# Editing a nanobody against a sulfurtransferase

The target is a sulfurtransferase from Candidatus Westeberhardia cardiocondylae, possibly just one domain of it.

Target sequence: MKSIKNVSVDSDGYLNNIFDWNKNIAIEIANCEGITLSEEHWKIINFFRSFYFHFNTLPSFRILVNKMLKEFENKKCNSCYLFYLFPGGPMKQAVKISGLPKQERCL

Starting nanobody, numbered sequentially along the chain: EVQLVESGGGLVQTGGSLRLSCTASGSLSDFLILGWYRQVPGTQYELVAGIPLRGGTKYEDSVKGRFTISRDNAKNTLYLQMNSLKPEDTGMYYCAGEDRETLEESWGQGTQVTVSS

Structure prediction before any mutation:
């Protein structure tokens, strides 16, 4: 089993090489953000990574909220719950922890 | 558990070519990303080339223009074509992928590439 020993992040805390990501690195980034990853956090992280690599773009906030309605079954299905999980901003923190690039330019 | 098995390594002269193969026991579509990584003597692991499920490939700067990553989903095989090989390309080459459902990494056992002067 081989793992990357050093994580390189930019000045804003985003992983420099998205191919270097793994779950341990996600935990380290989350700890730097003051977040202990729960099962619900991991569902959101999986969604971000799956979406990004299927569609080559980040999900919008509306897409994320719609996913939460389906996944969490009446449990805190609004933006307040996302800020509970990611107090520094759900789109910002979930992207960082998922090892994905900053919001790309709109085209 | 999907297993990855590398082949195609060996000894070549400077300027030579090798084609590495990585065969998956399951579907390559079970991975969000796939890549070739190498450990050059005295260094940590580095990405050589990566290919996401969709989107563009990524190459380490020193191999750009010489190496090509590709995949054949019908054969469940990931390839690395290595041309214009240099002694600095010597190392153990690993195929690795991130499982799309668990996010866990799968790594092969590695294949040795040695480029002589």
């Amino acid at each position: 089993m081989k793992s990357i020993k050093n994580v390189s992040v930019d000045s804003d805390g985003y992983l420099n090489n998205i191919f270097d990501w793994n779950k341990n690195i996600a935990i380290e980034i989350a700890n730097c953000e003051g977040i202990t990853l729960s099962e619900e956090h991991w569902k959101i992280i999986n969604f971000f990574r799956s979406f990004y690599f299927h569609f080559n773009t980040l999900p919008s906030f509306r897409i994320l909220v719609n996913k939460m309605l389906k996944e969490f079954e009446n449990k805190k299905c609004n933006s307040c719950y996302l800020f509970y999980l990611f107090p520094g901003g759900p789109m910002k923190q979930a992207v960082k922890i998922s090892g994905l690039p900053k919001q790309e330019r709109c085209l | 558990e999907v297993q990855l098995v590398e082949s195609g390594g060996g000894l070549v002269q400077t300027g030579g070519s090798l084609r590495l193969s990585c065969t998956a026991s399951g579907s390559l579509s079970d991975f969000l990303i796939l890549g070739w990584y190498r450990q050059v003597p005295g260094t940590q692991y580095e990405l050589v080339a990566g290919i996401p499920l969709r989107g563009g490939t990524k190459y380490e700067d020193s191999v750009k223009g010489r190496f090509t990553i590709s995949r054949d989903n019908a054969k469940n095989t990931l390839y690395l074509q290595m041309n214009s090989l240099k002694p600095e390309d010597t190392g153990m080459y690993y195929c690795a992928g991130e499982d799309r459902e668990t996010l866990e990494e799968s790594w092969g056992q590695g294949t040795q590439v040695t480029v002589s002067s």

All structures and changes in binding described here are computed predictions, and none has been measured.

## CDR2 beside the target's F19

Trial 1 makes G50->S in the starting design, our first template. This CDR2 glycine only grazes the target's F19. Is there room for a small side chain?

Prediction: The design ranks far lower, and the template stays. The model can no longer place the binder with confidence. Glycine may be needed for space or backbone shape, though the contacts cannot say which.

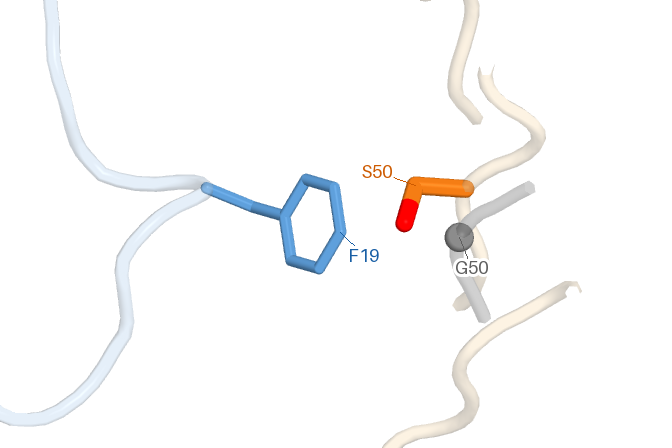
G50->S near the target's F19, with the old side chain gray, the new one orange and target residues blue. Each close-up shows one of several predicted models, with close polar atoms joined by dashes; the text follows the consensus of the predictions, so the two can differ.

Trial 2 is K58->D. The binder's lysine lies against the target's F19. What does a shorter side chain of opposite charge do?

Prediction: Predicted affinity is lower, so the edit is dropped. Aspartate still meets F19, but its compact negative charge is probably a poor neighbor for an aromatic face.

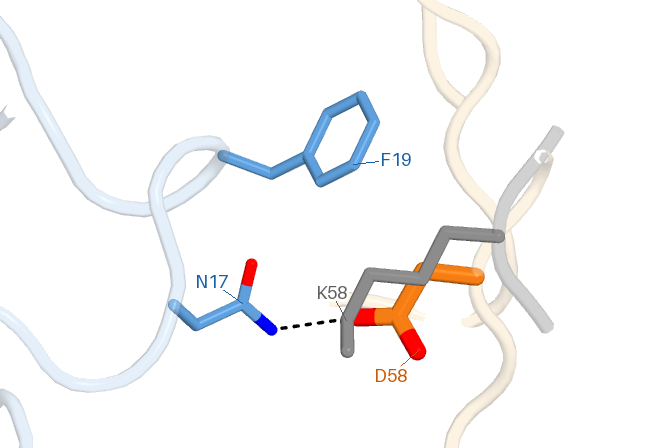
K58->D with the target's N17 and F19.

## CDR2 and CDR3 around W21, N46 and R49

Trial 3 combines G55->S + L103->F. The CDR2 glycine brushes the target's N56, while the CDR3 leucine nestles among the target's W21, K23, W42 and N46. How do larger residues fare here?

Prediction: The binder is much less likely to bind, by the model, and both edits are discarded. No reliable arrangement of the complex emerges. The ring could crowd its site or the serine could strain CDR2, and this trial cannot separate the two.

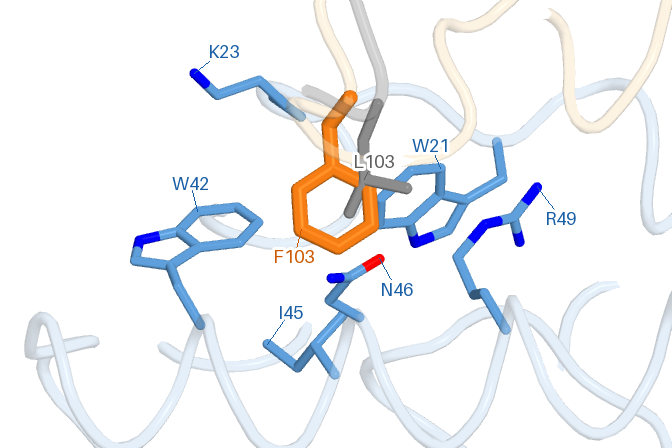
L103->F with the target's W21, K23, W42, I45, N46 and R49.

Trial 4 is R100->A. This CDR3 arginine makes only glancing contact with the target's N46, S50 and H54. What follows from trimming it to a methyl group?

Prediction: The edit is expected to help, and it enters the template. Alanine just skims N46, and the binder's K58 gains contact with the target's N17. The arginine may have been paying the cost of confining a flexible, charged chain while getting little back.

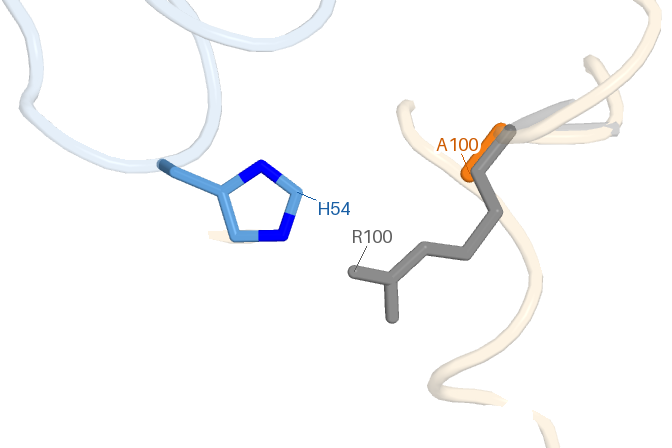
R100->A with the target's H54.

Trial 5 pairs P52->M + E105->Q. The CDR2 proline rests on the target's F19 and F53, and the CDR3 glutamate lies against the target's N22 and hydrogen-bonds to it. How do the replacements compare?

Prediction: This design ranks higher and becomes the template. Methionine keeps the contacts with F19 and F53, while glutamine only brushes W21 and N22. The binder's Y37 and W107 also lose contact with the target's K5. These changes do not explain the gain, and neither edit can be credited alone.

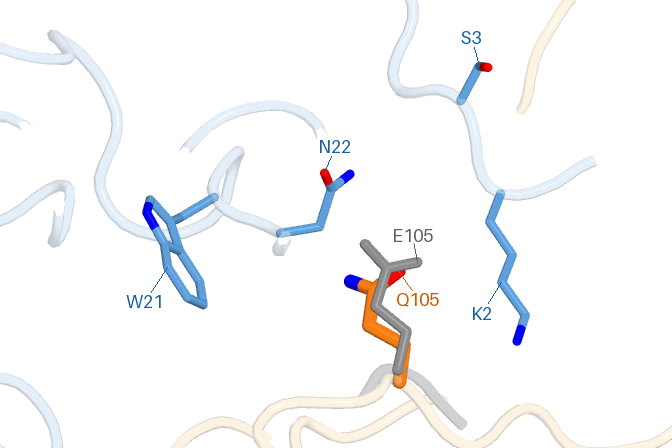
E105->Q with the target's K2, S3, W21 and N22.

Trial 6 brings G56->L + E98->M. The CDR2 glycine is in faint contact with the target's F19. The CDR3 glutamate leans on the target's W21 and forms a salt bridge with its R49. What happens when both turn hydrophobic?

Prediction: Predicted affinity falls sharply, and the template is unchanged. Leucine only skims F19 and N56. Methionine lies against W21 and N22 but cannot form the salt bridge, and the binder's Q44 gains contact with the target's S3. The lost charge pair is a plausible cause, though the leucine may contribute.

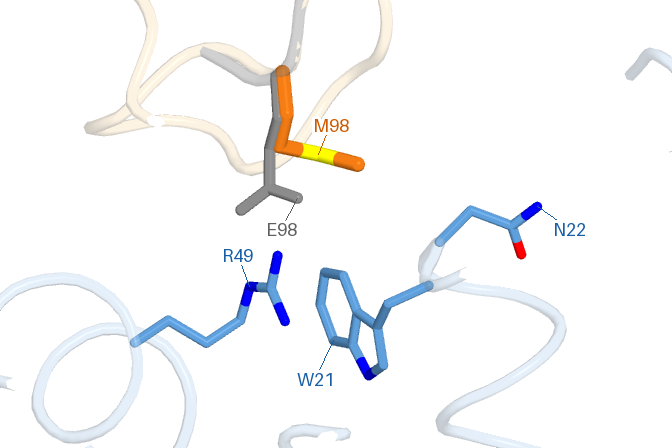
E98->M with the target's W21, N22 and R49.

Trial 7 is E101->R + L103->D, both in CDR3. The glutamate has a backbone hydrogen bond to the target's N46, and the leucine sits among the target's W21, K23, W42 and N46. How does the loop respond to these new charges?

Prediction: The ranking is about level, so the template stands. Arginine has no lasting contact, while aspartate touches N46 and hydrogen-bonds to it. The binder's E98 now also presses against the target's R49, and its E104 loses snug contact with K23. Gains may offset losses, so leucine does not seem indispensable.

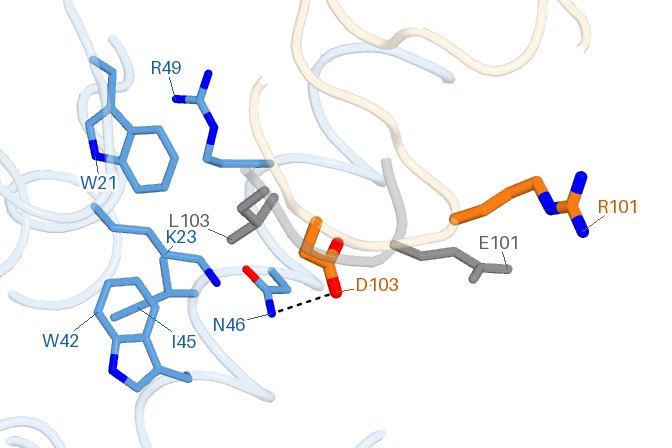
L103->D + E101->R with the target's W21, K23, W42, I45, N46 and R49.

Trial 8 makes E98->D, shortening the binder's acid that touches the target's W21 and pairs with its R49. Is keeping the charge enough?

Prediction: The design ranks far lower and is set aside. Aspartate scarcely reaches W21 or R49, and the salt bridge is gone. It appears that glutamate's extra methylene is needed to bring the charge within range.

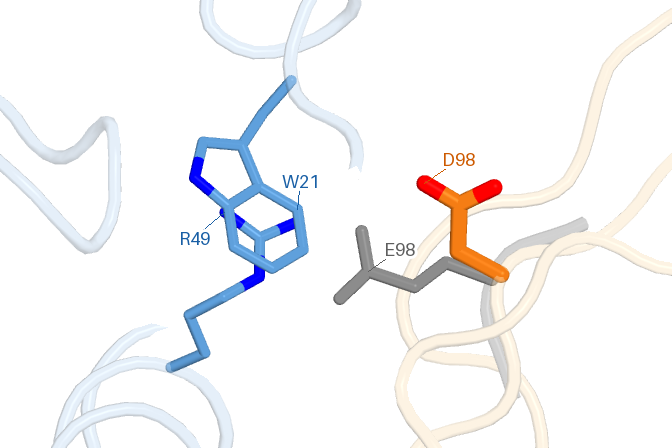
E98->D with the target's W21 and R49.

## The aromatic patch at F19, F53 and H54

Trial 9 joins I33->L + T102->N. The CDR1 isoleucine contacts the target's F19 and F53, and the CDR3 threonine lightly touches the target's K23 and N46. Do these modest changes of shape matter?

Prediction: Predicted affinity is essentially unchanged, and neither edit is kept. Each new residue repeats its predecessor's contacts. Leucine presumably offers the rings a similar hydrocarbon surface, while position 102 stays peripheral.

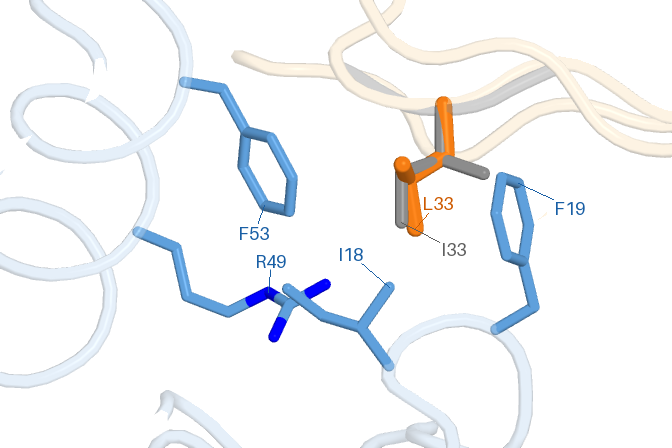
I33->L with the target's I18, F19, R49 and F53.

Trial 10 is K58->G. In the current template, the binder's lysine lies along the target's N17 and F19. What does removing the side chain do?

Prediction: The binder is more likely to bind, by the model, and G58 joins the template. Glycine hardly meets F19, but the binder's framework residue Q44 now hydrogen-bonds to the target's S3 and rests against S3 and I4. Since aspartate ranks lower here, the benefit may come from clearing a charged side chain away from F19 and letting the binder settle differently.

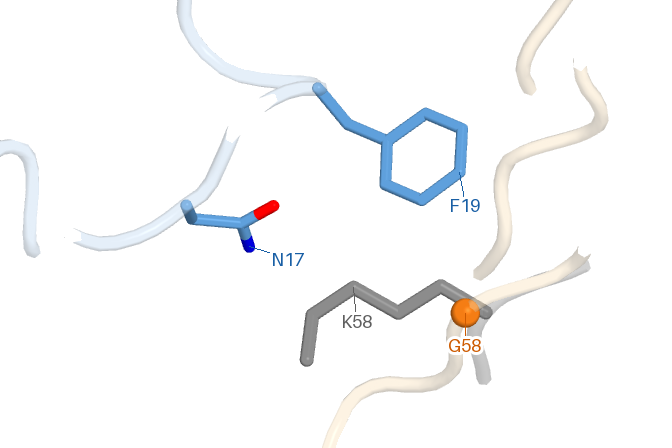
K58->G with the target's N17 and F19.

Trial 11 tries L53->I. This CDR2 leucine sits against the target's F53 and H54. Does the position of its branch matter?

Prediction: The two designs rank about equally, and leucine stays. Isoleucine meets the same rings, which suggests that either hydrophobic shape fits.

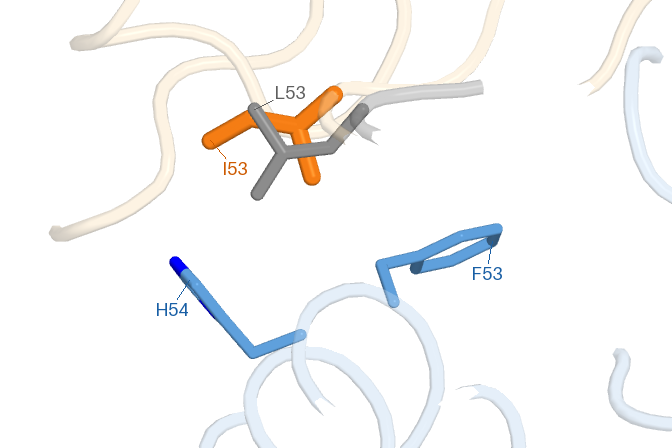
L53->I with the target's F53 and H54.

Trial 12 makes M52->Q. The binder's methionine now contacts the target's I18, F19 and F53. How does a polar side chain of similar length compare?

Prediction: The edit is expected to make little difference and is not adopted. Glutamine loses I18 but still lies against F19 and F53. Covering those rings apparently does not require a wholly nonpolar residue at this position.

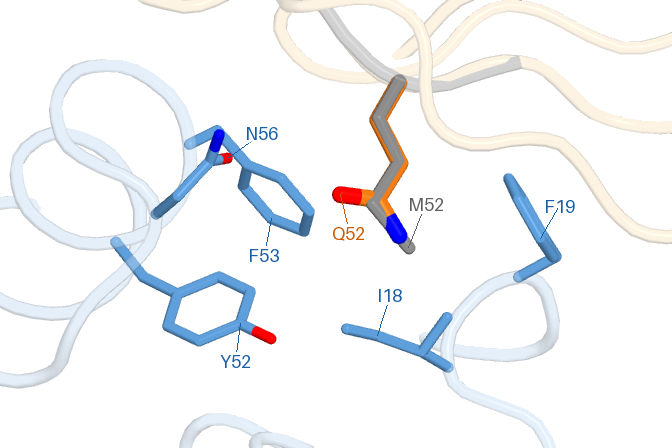
M52->Q with the target's I18, F19, Y52, F53 and N56.

## CDR3 along R49, N46 and K23

Trial 13 is E98->W, replacing the binder's glutamate that meets the target's W21 and R49. An indole can stack with both tryptophan and arginine, so what does it do here?

Prediction: The edit is expected to hurt badly and is rejected. The model finds no dependable way to seat the binder. Tryptophan cannot make the salt bridge, and its bulk may add to the trouble.

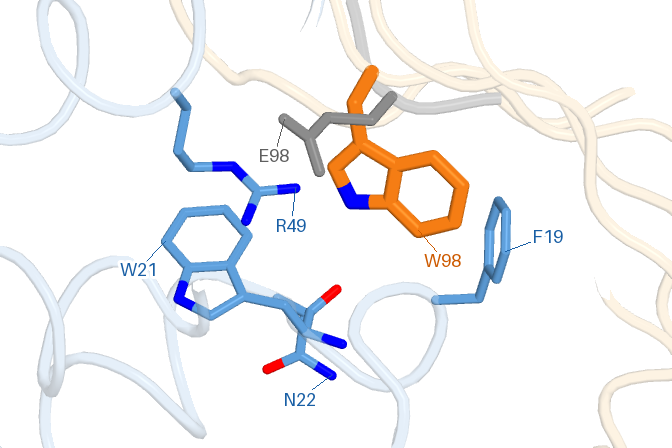
E98->W with the target's F19, W21, N22 and R49.

Trial 14 makes E101->D. The binder's glutamate hydrogen-bonds through the backbone to the target's N46. Does side-chain length count at this position?

Prediction: The ranking barely moves, and the template holds. Aspartate keeps the bond, probably because a backbone interaction depends little on the side chain's reach.

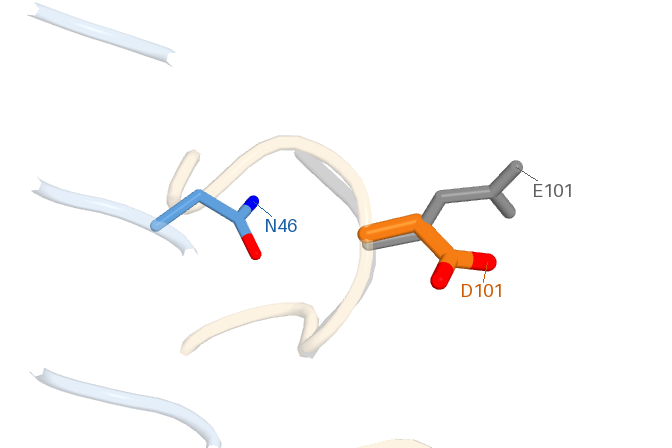
E101->D with the target's N46.

Trial 15, E101->K, reverses the charge of that same binder residue, whose link to the target is the backbone bond to N46. Does the sign matter?

Prediction: Predicted affinity stays about the same, so glutamate remains. Lysine preserves the bond, suggesting that the target hardly senses the charge here.

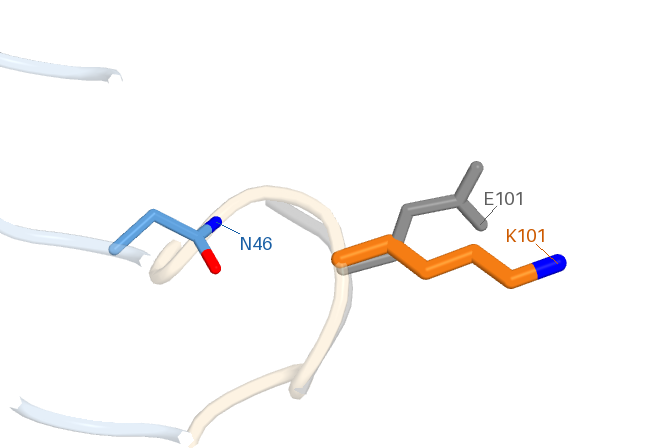
E101->K with the target's N46.

Trial 16 is E98->S. The binder's glutamate, next to the target's W21 and paired with its R49, gives way to a small hydroxyl group. Can a neutral hydrogen-bonding residue stand in?

Prediction: By the model, this binder is far less likely to bind, and the edit is dropped. Its position on the target becomes uncertain. Together with aspartate, tryptophan and the paired methionine edit, this points to a need for both glutamate's charge and its length.

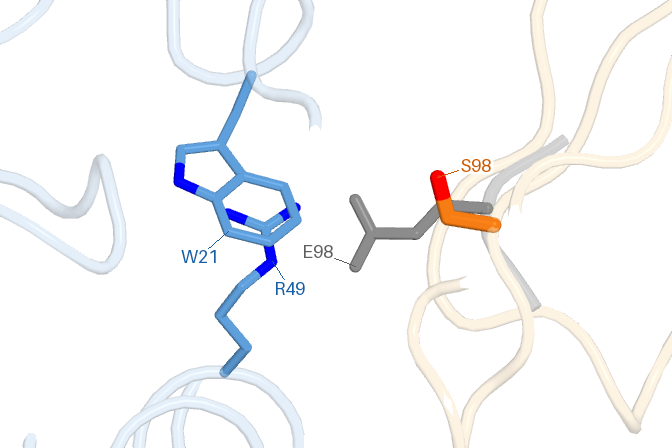
E98->S with the target's W21 and R49.

Trial 17 makes E104->D. This CDR3 glutamate lies against the target's K23 and forms a salt bridge with it. What does shortening this acid do?

Prediction: The design ranks alongside the template, which is retained. Aspartate keeps the salt bridge with less side-chain contact. The binder's T102 gains a backbone hydrogen bond to K23, and its L103 reaches the target's I45. The loop and the flexible lysine can probably adjust to the shorter acid.

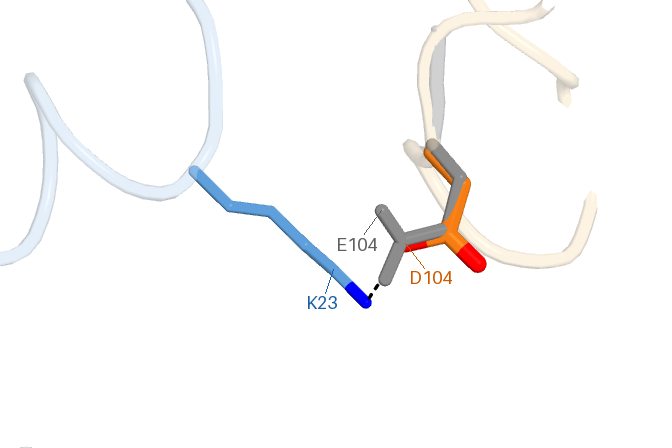
E104->D with the target's K23.

Trial 18 tries E101->Y at the binder position with the backbone bond to the target's N46. What does an aromatic ring change?

Prediction: No real change in affinity is expected, and tyrosine is not taken up. The backbone bond persists and the ring adds no contact. Acidic, basic and aromatic residues fare alike here, so the side chain probably points away from the interface.

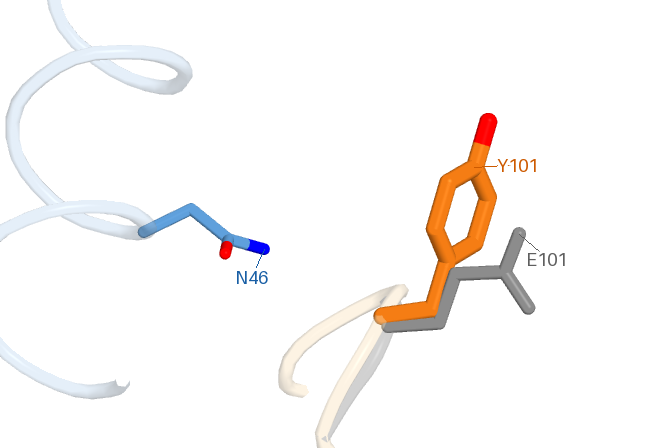
E101->Y with the target's N46.

## CDR2 at the target's H54

Trial 19 is L53->Q. The binder's leucine covers the target's F53 and H54. How does an amide serve beside these rings?

Prediction: Predicted affinity is lower, and the template keeps leucine. Glutamine hydrogen-bonds to H54 but gives up the close fit against both rings. Since isoleucine preserves that fit and the ranking, nonpolar contact seems worth more here than the new bond.

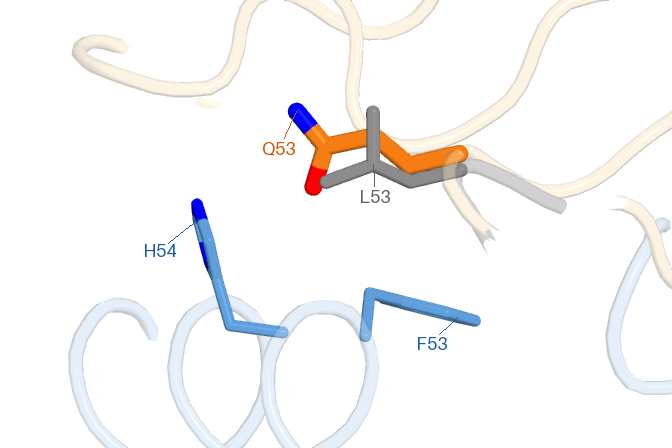
L53->Q with the target's F53 and H54.

## The whole interface

The best design is the template from trial 10, carrying P52->M + K58->G + R100->A + E105->Q. It ranks far higher than the starting nanobody, and its interface is predicted with confidence.

Final sequence: EVQLVESGGGLVQTGGSLRLSCTASGSLSDFLILGWYRQVPGTQYELVAGIMLRGGTGYEDSVKGRFTISRDNAKNTLYLQMNSLKPEDTGMYYCAGEDAETLEQSWGQGTQVTVSS

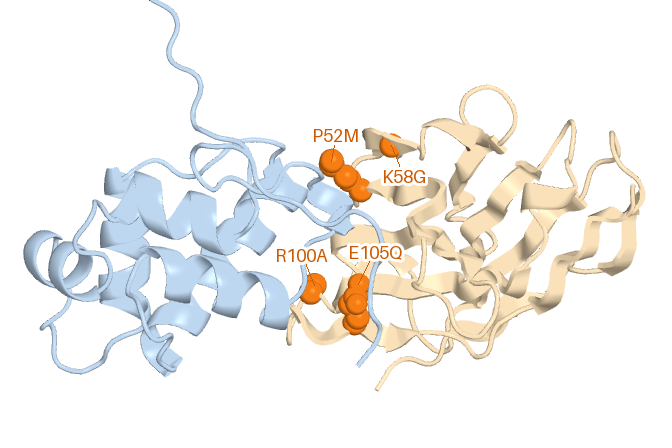
The final complex, with the target pale blue, the binder pale orange and side chains that differ from the start as orange spheres.

The predictions favor a binder that covers the target's F19, F53 and H54 with largely nonpolar side chains, here L32, I33, L47, M52 and L53. Binder position 53 does best with leucine or isoleucine, while 52 also accepts glutamine. The framework residues Y37, Q44, Y45 and W107 meet the target's N-terminal stretch from K2 to K5, though no trial edits them.

In CDR3, the clearest preference is glutamate at 98, long enough to lie against the target's W21 and pair with its R49. Either acid at 104 can pair with the target's K23. Position 101 bonds to the target's N46 through the backbone and tolerates varied side chains. L103 fills the site by the target's W21 and W42, although aspartate is tolerated there alongside E101->R.

The predictions also favor glycine at binder positions 50 and 58 and alanine over arginine at 100. They argue against replacing E98, or placing serine at 50, aspartate at 58 or glutamine at 53. G55->S + L103->F is also disfavored, with the cause unresolved between its two edits.